# Nanobody mutations at the surface of a Pseudomonadota peptidase

The surface covered by this nanobody (VHH) took in the N-terminal segment of a Pseudomonadota peptidase, a largely hydrophobic strand, an acidic loop, and a short helix followed by an arginine. All structures came from computer models, and the effects on binding were predicted from those models rather than measured.

Target sequence: MSACAGSEPFALQVIGNSMMPEFPDGCIVIIEPDGVIKDGSYVVADTDEEVLLRRARTDGNKWWLEALEPGHPDIPSPGPTSMRGLVIQRAGRRRKDRKYYL

Starting nanobody: EVQLVESGGGLVQPGGSLRLSCAASGFTISTYVMAWFRQAPGKEREFVAESKKNSPILYGASVVGRFTMSRDDSKNTVYLQMNSLRAEDTAVYYCAARRAGGYNRTFDYWGQGTLVTVSS

Modelled complex:
């Protein structure tokens, strides 16, 4: 009996400031596991050590994960198959804090 | 030898709260991804929450803001605090575990489940 996690949309509450100003500490993002990931997509991804919210980048050949705040090293990535999914929404308490991503 | 044992299920009214526990034995949860799933009658098993050490908790979109997962590595136990319960939260809740790392996200160990019924 196994079922894979992550076939339905899931949420993550952002911790820390690595994705400021777009994703402030404490905001909630909604992730679509089946979303198409492209250069510049915001994603939730596994690394060896942790689950992270990052901007996925590619030059057509290689992929890496990029924080928005300076001072965080890029993390090499095998690409979209290593990513949990595409951020499709930032939820917020105030209407101005909410945003949808295609 | 490896066991996951859920407890804390029961009957609760809408708007109420319950706290589920999952005690692990035969392995140490600190190097595992621990998760909660649920299955309502006639429906497919649905992801509820997932905890990897030193990472944000992931939640099913239908429960975010109402449920809180936590882990206590010293007691080898994970918890699910369920607040603001609704009838649609009625399900058997399962604890599950997989090794951390890699890109295979299949859960290898499953508990027997604990029934949560939300009914007025």
């Amino acid at each position: 009996m196994s079922a894979c996690a992550g076939s339905e949309p899931f949420a993550l509450q952002v911790i820390g400031n690595s994705m400021m100003p777009e994703f402030p500490d404490g905001c909630i993002v909604i992730i679509e596991p089946d979303g198409v990931i492209k250069d510049g997509s915001y994603v939730v991804a596994d690394t060896d050590e942790e689950v992270l919210l990052r901007r996925a980048r590619t030059d057509g050949n290689k992929w890496w994960l990029e924080a928005l705040e300076p001072g965080h090293p890029d993390i090499p990535s095998p690409g979209p198959t290593s990513m949990r999914g595409l951020v499709i929404q930032r939820a917020g308490r105030r209407r101005k804090d909410r945003k949808y991503y295609l | 030898e490896v066991q996951l044992v859920e407890s804390g299920g029961g009957l609760v009214q809408p708007g109420g709260s319950l706290r589920l526990s999952c005690a692990a034995s035969g392995f140490t949860i600190s190097t595992y991804v621990m998760a909660w799933f649920r299955q309502a009658p006639g429906k497919e098993r649905e992801f509820v929450a997932e905890s990897k050490k030193n990472s944000p908790i992931l939640y099913g979109a239908s429960v975010v803001g109402r449920f809180t997962m936590s882990r206590d590595d010293s007691k080898n136990t994970v918890y699910l605090q369920m607040n603001s319960l609704r009838a649609e939260d009625t399900a058997v809740y399962y604890c599950a575990a997989r090794r951390a790392g890699g890109y295979n996200r299949t859960f290898d160990y499953w508990g027997q489940g604990t029934l949560v019924t939300v009914s007025s």

Residues are numbered sequentially along each chain, not by an antibody scheme.

In the starting model, the binder's CDR2 ran along the target's strand at Phe10, Ala11 and Leu12 and reached the acidic loop between Asp46 and Val51. CDR3 lay by the target's Pro78, Ser82 and Arg84. The binder's framework also took part, with Phe47 against the target's Ala5 and Phe10, and Val64 against its Ala11 and Ile28. Each trial was made on the running best and compared with it, beginning with the starting design.

## 1. L58D/R105E

L58D/R105E gave a large predicted loss. The binder's Leu58, in CDR2, had rested on the target's Phe10 and Leu12. Its Arg105, in CDR3, had formed a salt bridge with the target's Asp46 and a hydrogen bond to the Ser82 backbone, while lying against the like-charged Arg84.

The variant could not be placed reliably on the target. One new carboxylate would have faced a hydrophobic patch and the other an aspartate, so either could have been responsible.

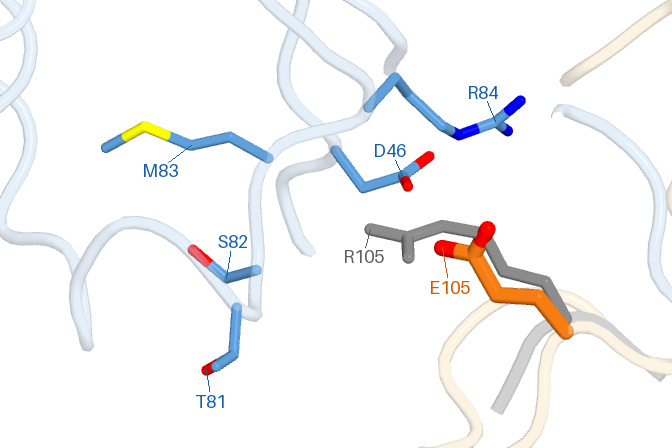
R105E, laid onto the earlier design's pose near the target's Asp46, Ser82 and Arg84, with the old side chain in gray, the new one in orange and target residues in blue. In every panel, a dashed line is a polar contact in that particular model; a bond that most other predictions lack is treated as absent in the text.

## 2. R98Y

R98Y sharply decreased predicted affinity. The binder's Arg98, in CDR3, had been close to the target's Arg84, and removing a like charge would ordinarily be favorable. Yet no dependable pose emerged with tyrosine. The contacts did not explain this result, and Arg98 stayed.

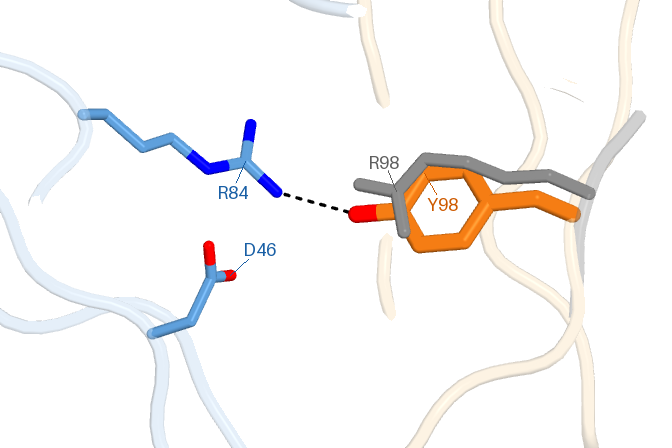
R98Y beside the target's Asp46 and Arg84.

## 3. L58Y

With L58Y, predicted binding was much weaker. The binder's leucine had fitted against the target's Phe10 and Leu12, whereas the tyrosine variant had no well-defined binding mode. Tyrosine is largely nonpolar, but its ring is longer and stiffer and ends in a hydroxyl. The patch therefore seemed to need a particular shape as well as hydrophobicity.

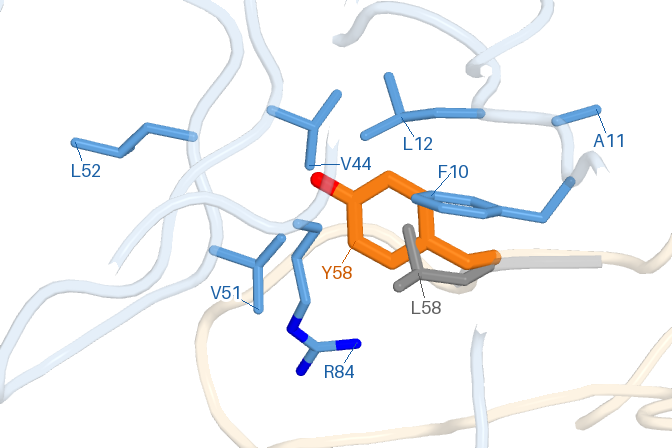
L58Y, superimposed on the earlier pose among the target's Phe10, Leu12 and Val51.

## 4. E50W/K52R/F107L

E50W/K52R/F107L was predicted to be very harmful. In the binder's CDR2, Glu50 had made a salt bridge with the target's Arg84, while Lys52 had hydrogen-bonded to the target's Thr47 backbone and leaned on the target's own Glu50. The binder's Phe107, in CDR3, had only grazed the target's Ala3.

The new complex was too uncertain to interpret. Replacing a paired charge with a bulky indole was a plausible cause, but the three mutations were not separated.

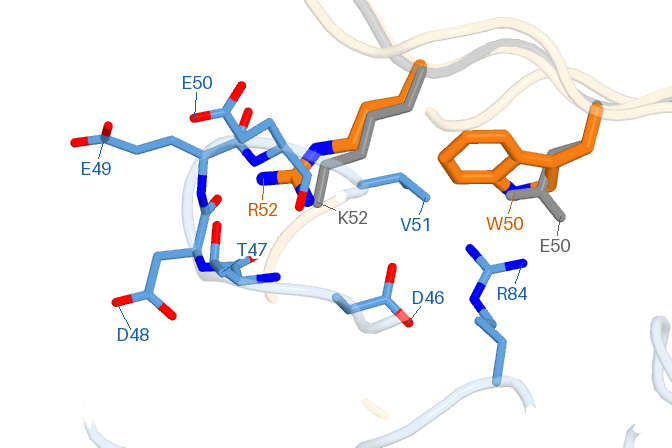
K52R and E50W, laid onto the earlier pose by the target's Asp46, Thr47, Glu50 and Arg84.

## 5. Y59A

Y59A produced a predicted gain and became the running best. The binder's residue 59, in CDR2, made a backbone-to-backbone hydrogen bond with the target's Ala11 both before and after the mutation, so that bond did not need the ring.

Elsewhere, the binder's Glu46 was no longer close to the target's Glu8. Reduced repulsion may have contributed, although the contacts showed no direct benefit from alanine itself.

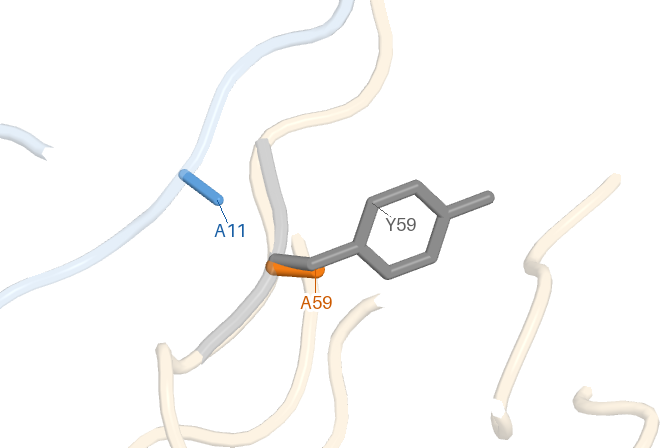
Y59A next to the target's Ala11.

## 6. I57V/R105F

Predicted affinity increased with I57V/R105F, and both mutations joined Ala59 in the running best. The binder's residue 57, in CDR2, only brushed the target's Ala11, Leu12 and Gln13, whether it was isoleucine or valine.

At binder position 105, phenylalanine gave up the salt bridge to the target's Asp46 and lay against Asp46 and Arg84 instead. A neutral ring can sit beside arginine without repulsion, which may have suited this site, though the mutation was not tested alone. The binder's Lys52 took over the pairing with Asp46. Meanwhile, the binder's Trp110 lost contact with the target's Ala3, and its Glu46 again approached the target's Glu8.

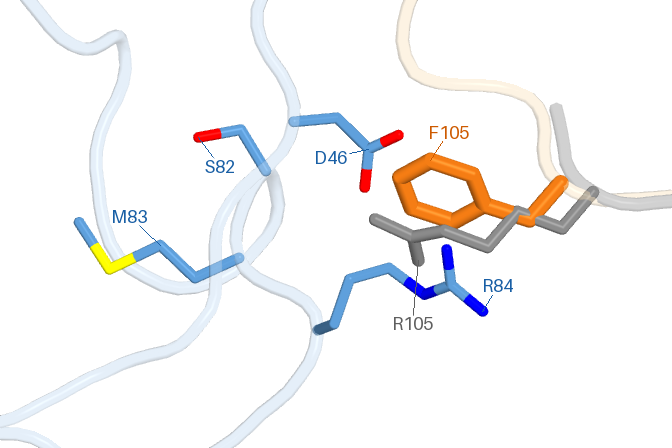
R105F among the target's Asp46, Ser82, Met83 and Arg84.

## 7. S55V/P56V

A large predicted loss followed S55V/P56V. In the binder's CDR2, Ser55 had touched the target's Val51 and hydrogen-bonded to its backbone, and Pro56 had nestled against the target's Leu12 and Ile15.

No trustworthy pose was found for the variant. Valine lacks both serine's hydroxyl and proline's backbone constraint, so a lost bond, an altered loop shape or both could have been the cause.

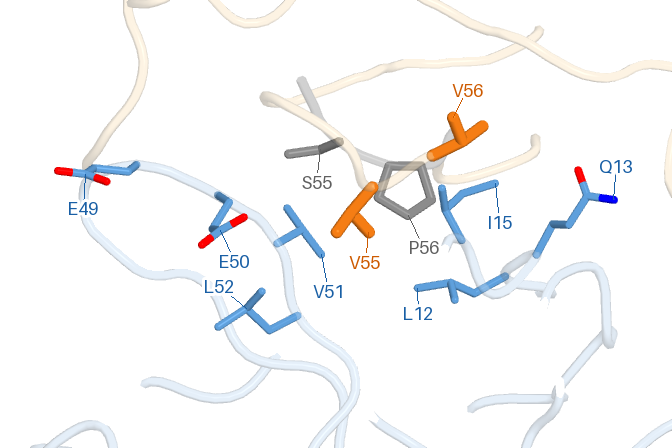
S55V and P56V near the target's Leu12, Ile15 and Val51.

## 8. V57M/F105R

V57M/F105R weakened predicted binding. The binder's Met57 remained as peripheral as valine had been. The restored Arg105 formed a salt bridge with the target's Asp46 and a hydrogen bond to the Ser82 backbone, but brought positive charge back beside Arg84.

The binder's Lys52 lost its salt bridge to Asp46, and its Phe47 left the target's Phe10. New contacts with the target's Met1 and Ala3 evidently did not compensate. The result fitted a preference for a neutral ring at 105, although methionine may have shared the cost. Val57 and Phe105 were retained.

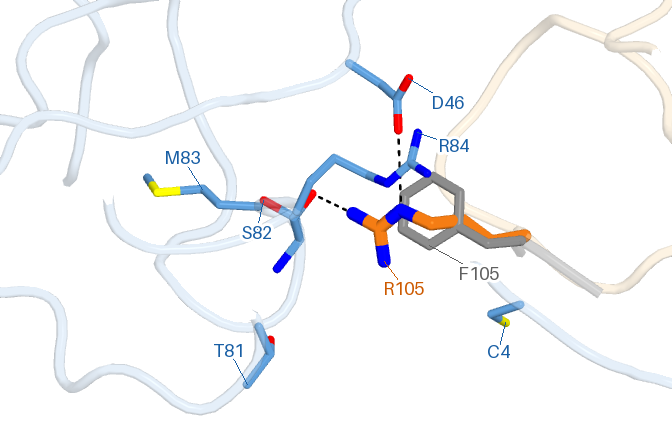
F105R with the target's Asp46, Ser82 and Arg84.

## 9. Y103R

Y103R was predicted to be harmful. The binder's Tyr103, in CDR3, had covered the target's Pro78 and Ser82, while arginine made only glancing contact with Pro78. The binder's Glu50 also came close to the like-charged Asp46 of the target. A flat ring probably complemented the proline and the neighboring helix better than a flexible, charged chain.

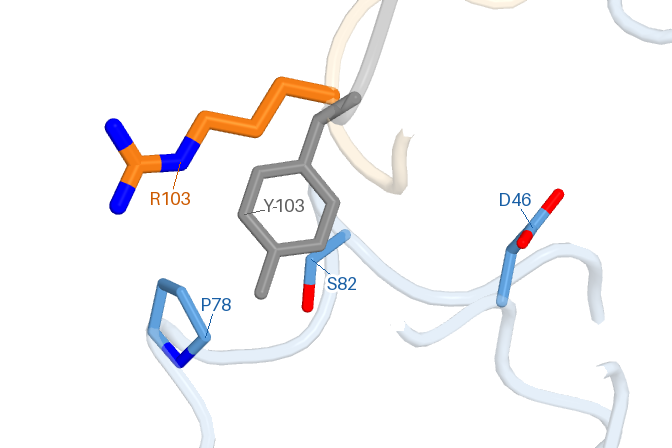
Y103R near the target's Asp46, Pro78 and Ser82.

## 10. K52R/A59Y/F105W

K52R/A59Y/F105W strengthened predicted binding and became the running best, with Val57 carried along. The binder's Arg52 gave up lysine's salt bridge to the target's Asp46 and its contact with Val51. In exchange, it hydrogen-bonded to the backbones of both Thr47 and Asp48 and lay along the target's Glu49 and Glu50. A guanidinium group can donate several hydrogen bonds, which suits such a loop.

The binder's Trp105 hydrogen-bonded to the target's Asp46, as phenylalanine could not, and spread across Asp46, Ser82, Met83 and Arg84. The restored Tyr59 kept the backbone bond to the target's Ala11. In addition, the binder's Tyr103 reached the target's Asp46, and its Trp110 met Met1 and Ala3. Arg52 and Trp105 were both plausible contributors, but neither was isolated.

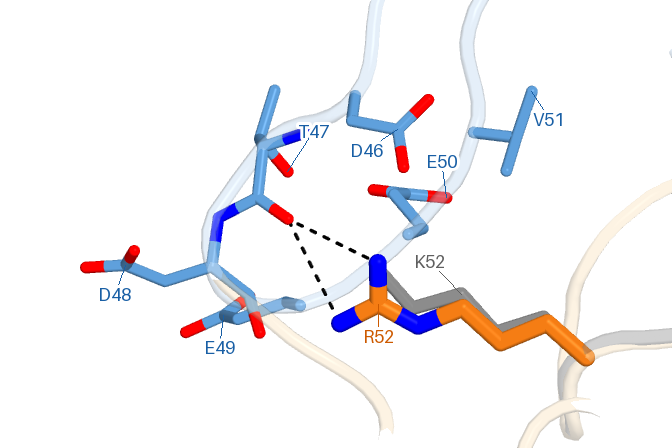
K52R along the target's loop from Asp46 to Val51.

## 11. E50T

Predicted affinity fell steeply with E50T. The binder's Glu50 had been paired with the target's Arg84, and the short, neutral threonine left the model without a convincing pose. As the only mutation in this trial, it suggested that the salt bridge was an important anchor.

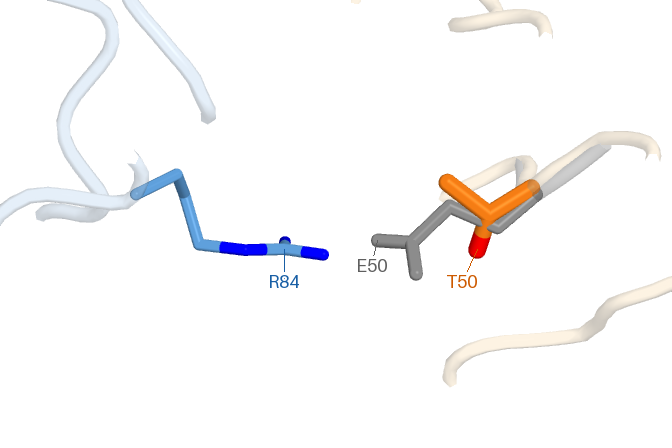
E50T, placed on the earlier pose opposite the target's Arg84.

## 12. E50D/L58V

E50D/L58V was predicted to be very harmful. Each mutation kept the chemistry of a binder side chain while shortening it by one carbon, and the binding mode became uncertain. Aspartate may have fallen short of the target's Arg84, or valine may have failed to reach the target's Phe10 and Leu12. The trial could not distinguish these explanations.

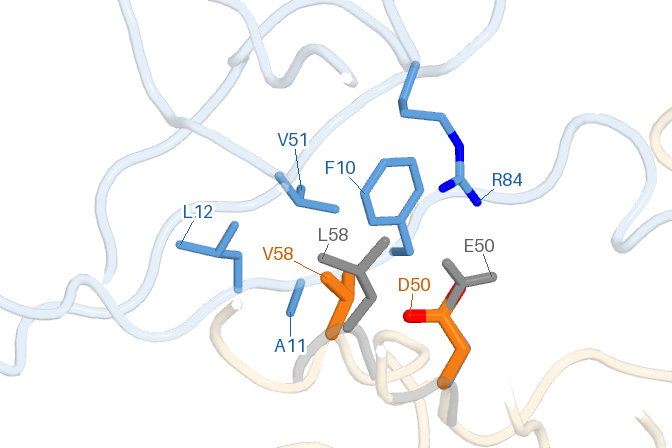
L58V and E50D, overlaid on the earlier pose with the target's Phe10, Leu12 and Arg84.

## 13. S55Y/T106Y

For S55Y/T106Y, predicted binding was far weaker. The binder's Ser55 had been bonded to the backbone of the target's Val51, and its Thr106, in CDR3, had touched the target's Ser2. The variant yielded no reliable complex. Tyrosine carries its hydroxyl much farther out than either residue, so crowding at one or both sites was a reasonable inference.

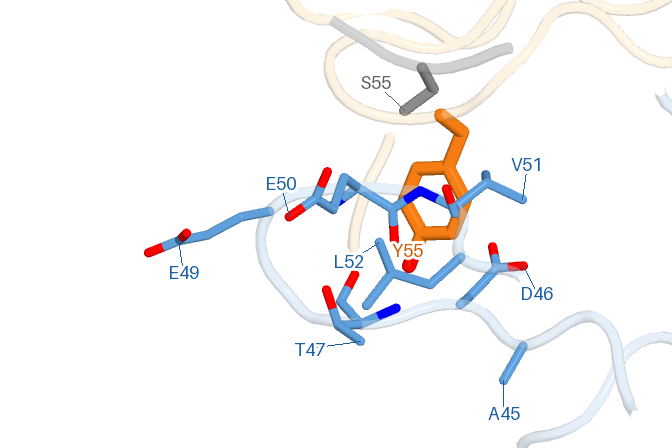
S55Y, laid onto the earlier pose beside the target's Glu49, Glu50 and Val51.

## 14. R52F

R52F brought a large predicted loss. The binder's Phe52 still lay against the target's Asp48, Glu49 and Glu50, but arginine's hydrogen bonds to the Thr47 and Asp48 backbones were gone. The binder's Tyr103 and Trp105 also lost their packing against the target's Asp46.

New salt bridges, from binder Lys53 to target Glu49 and from binder Arg98 to target Asp46, did not offset this. The acidic loop appeared to favor a positively charged hydrogen-bond donor at 52 over nonpolar bulk.

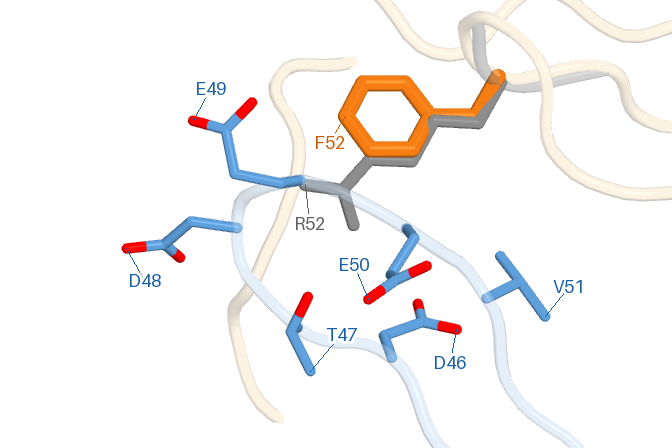
R52F by the target's Thr47, Asp48, Glu49 and Glu50.

## 15. Y103N

Y103N greatly decreased predicted affinity. The binder's tyrosine had spanned the target's Asp46, Pro78 and Ser82, whereas asparagine just skimmed Thr81 and Ser82. The binder's Trp105 also stopped pressing against Asp46. Together with Y103R, this suggested that the broad ring mattered, both for covering Pro78 and perhaps for supporting its neighbor.

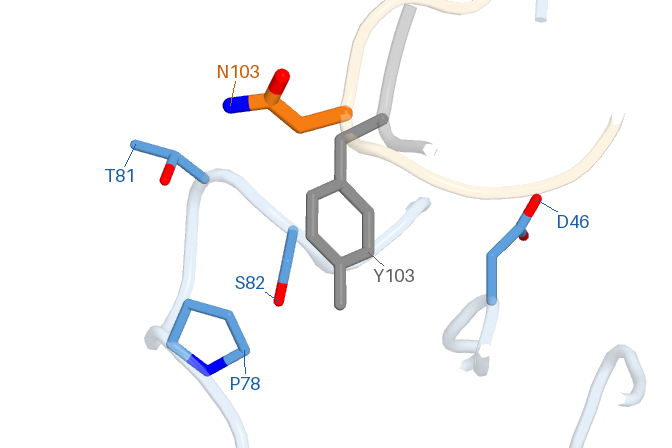
Y103N with the target's Asp46, Pro78, Thr81 and Ser82.

## 16. S55D

S55D was predicted to be strongly harmful. The binder's Ser55 had hydrogen-bonded to the target's Val51 backbone, and with aspartate the nanobody could not be positioned with confidence. Although aspartate is fairly small, it cannot donate a hydrogen bond when charged, and it would have added negative charge beside an acidic loop. Serine's compact, neutral hydroxyl probably suited this spot.

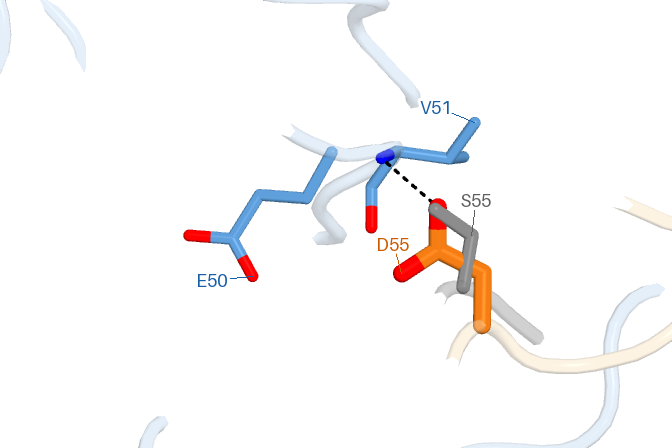
S55D next to the target's Glu50 and Val51.

## 17. R52Y/S55W/L58I

R52Y/S55W/L58I resulted in a large predicted loss. These CDR2 mutations replaced the binder residues that had bonded to the target's Thr47, Asp48 and Val51 backbones and covered its Phe10 and Leu12. No credible pose remained. The outcome agreed with earlier substitutions at all three positions, but it could not show whether isoleucine alone would be tolerated at 58.

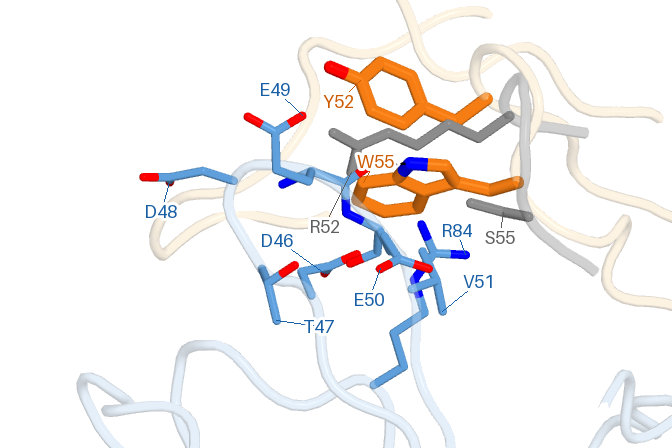
R52Y and S55W, laid onto the earlier pose around the target's Thr47, Asp48, Glu50 and Val51.

## Overall best design

The design from trial 10 was the overall best. It differed from the start by K52R/I57V/R105W, since position 59 had returned to tyrosine. Its interface was modelled with confidence, and its predicted binding was much stronger than that of the starting design.

Final nanobody: EVQLVESGGGLVQPGGSLRLSCAASGFTISTYVMAWFRQAPGKEREFVAESRKNSPVLYGASVVGRFTMSRDDSKNTVYLQMNSLRAEDTAVYYCAARRAGGYNWTFDYWGQGTLVTVSS

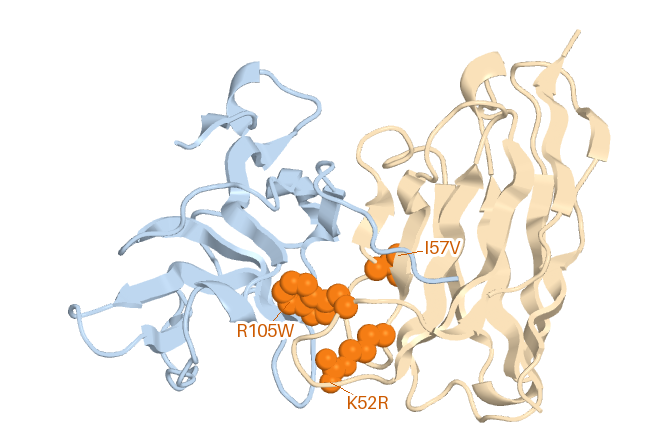
The whole final complex, with the target in pale blue, the binder in pale orange and the side chains that differ from the start as orange spheres.

## What this target wants from a binder

Along the target's hydrophobic strand, the predictions favored keeping binder Leu58 against Phe10 and Leu12. Binder Pro56 and the framework's Phe47 and Val64 added nonpolar contacts, though none was tested alone. Position 59 bonded through its backbone as either tyrosine or alanine, and position 57 was peripheral.

At the target's acidic loop, the predictions favored a positively charged donor at binder position 52, arginine in the best design, and a small serine at 55. Around the target's Arg84 and helix, they favored glutamate at binder position 50, tyrosine at 103 and a neutral aromatic at 105, where tryptophan could also bond to the target's Asp46. Binder Arg98 was worth keeping despite the nearby like charge.

The changes to avoid, on these predictions, were removing the charge at binder position 50, putting a ring at 52 or 58, adding acid or bulk at 55, and giving up the ring at 103.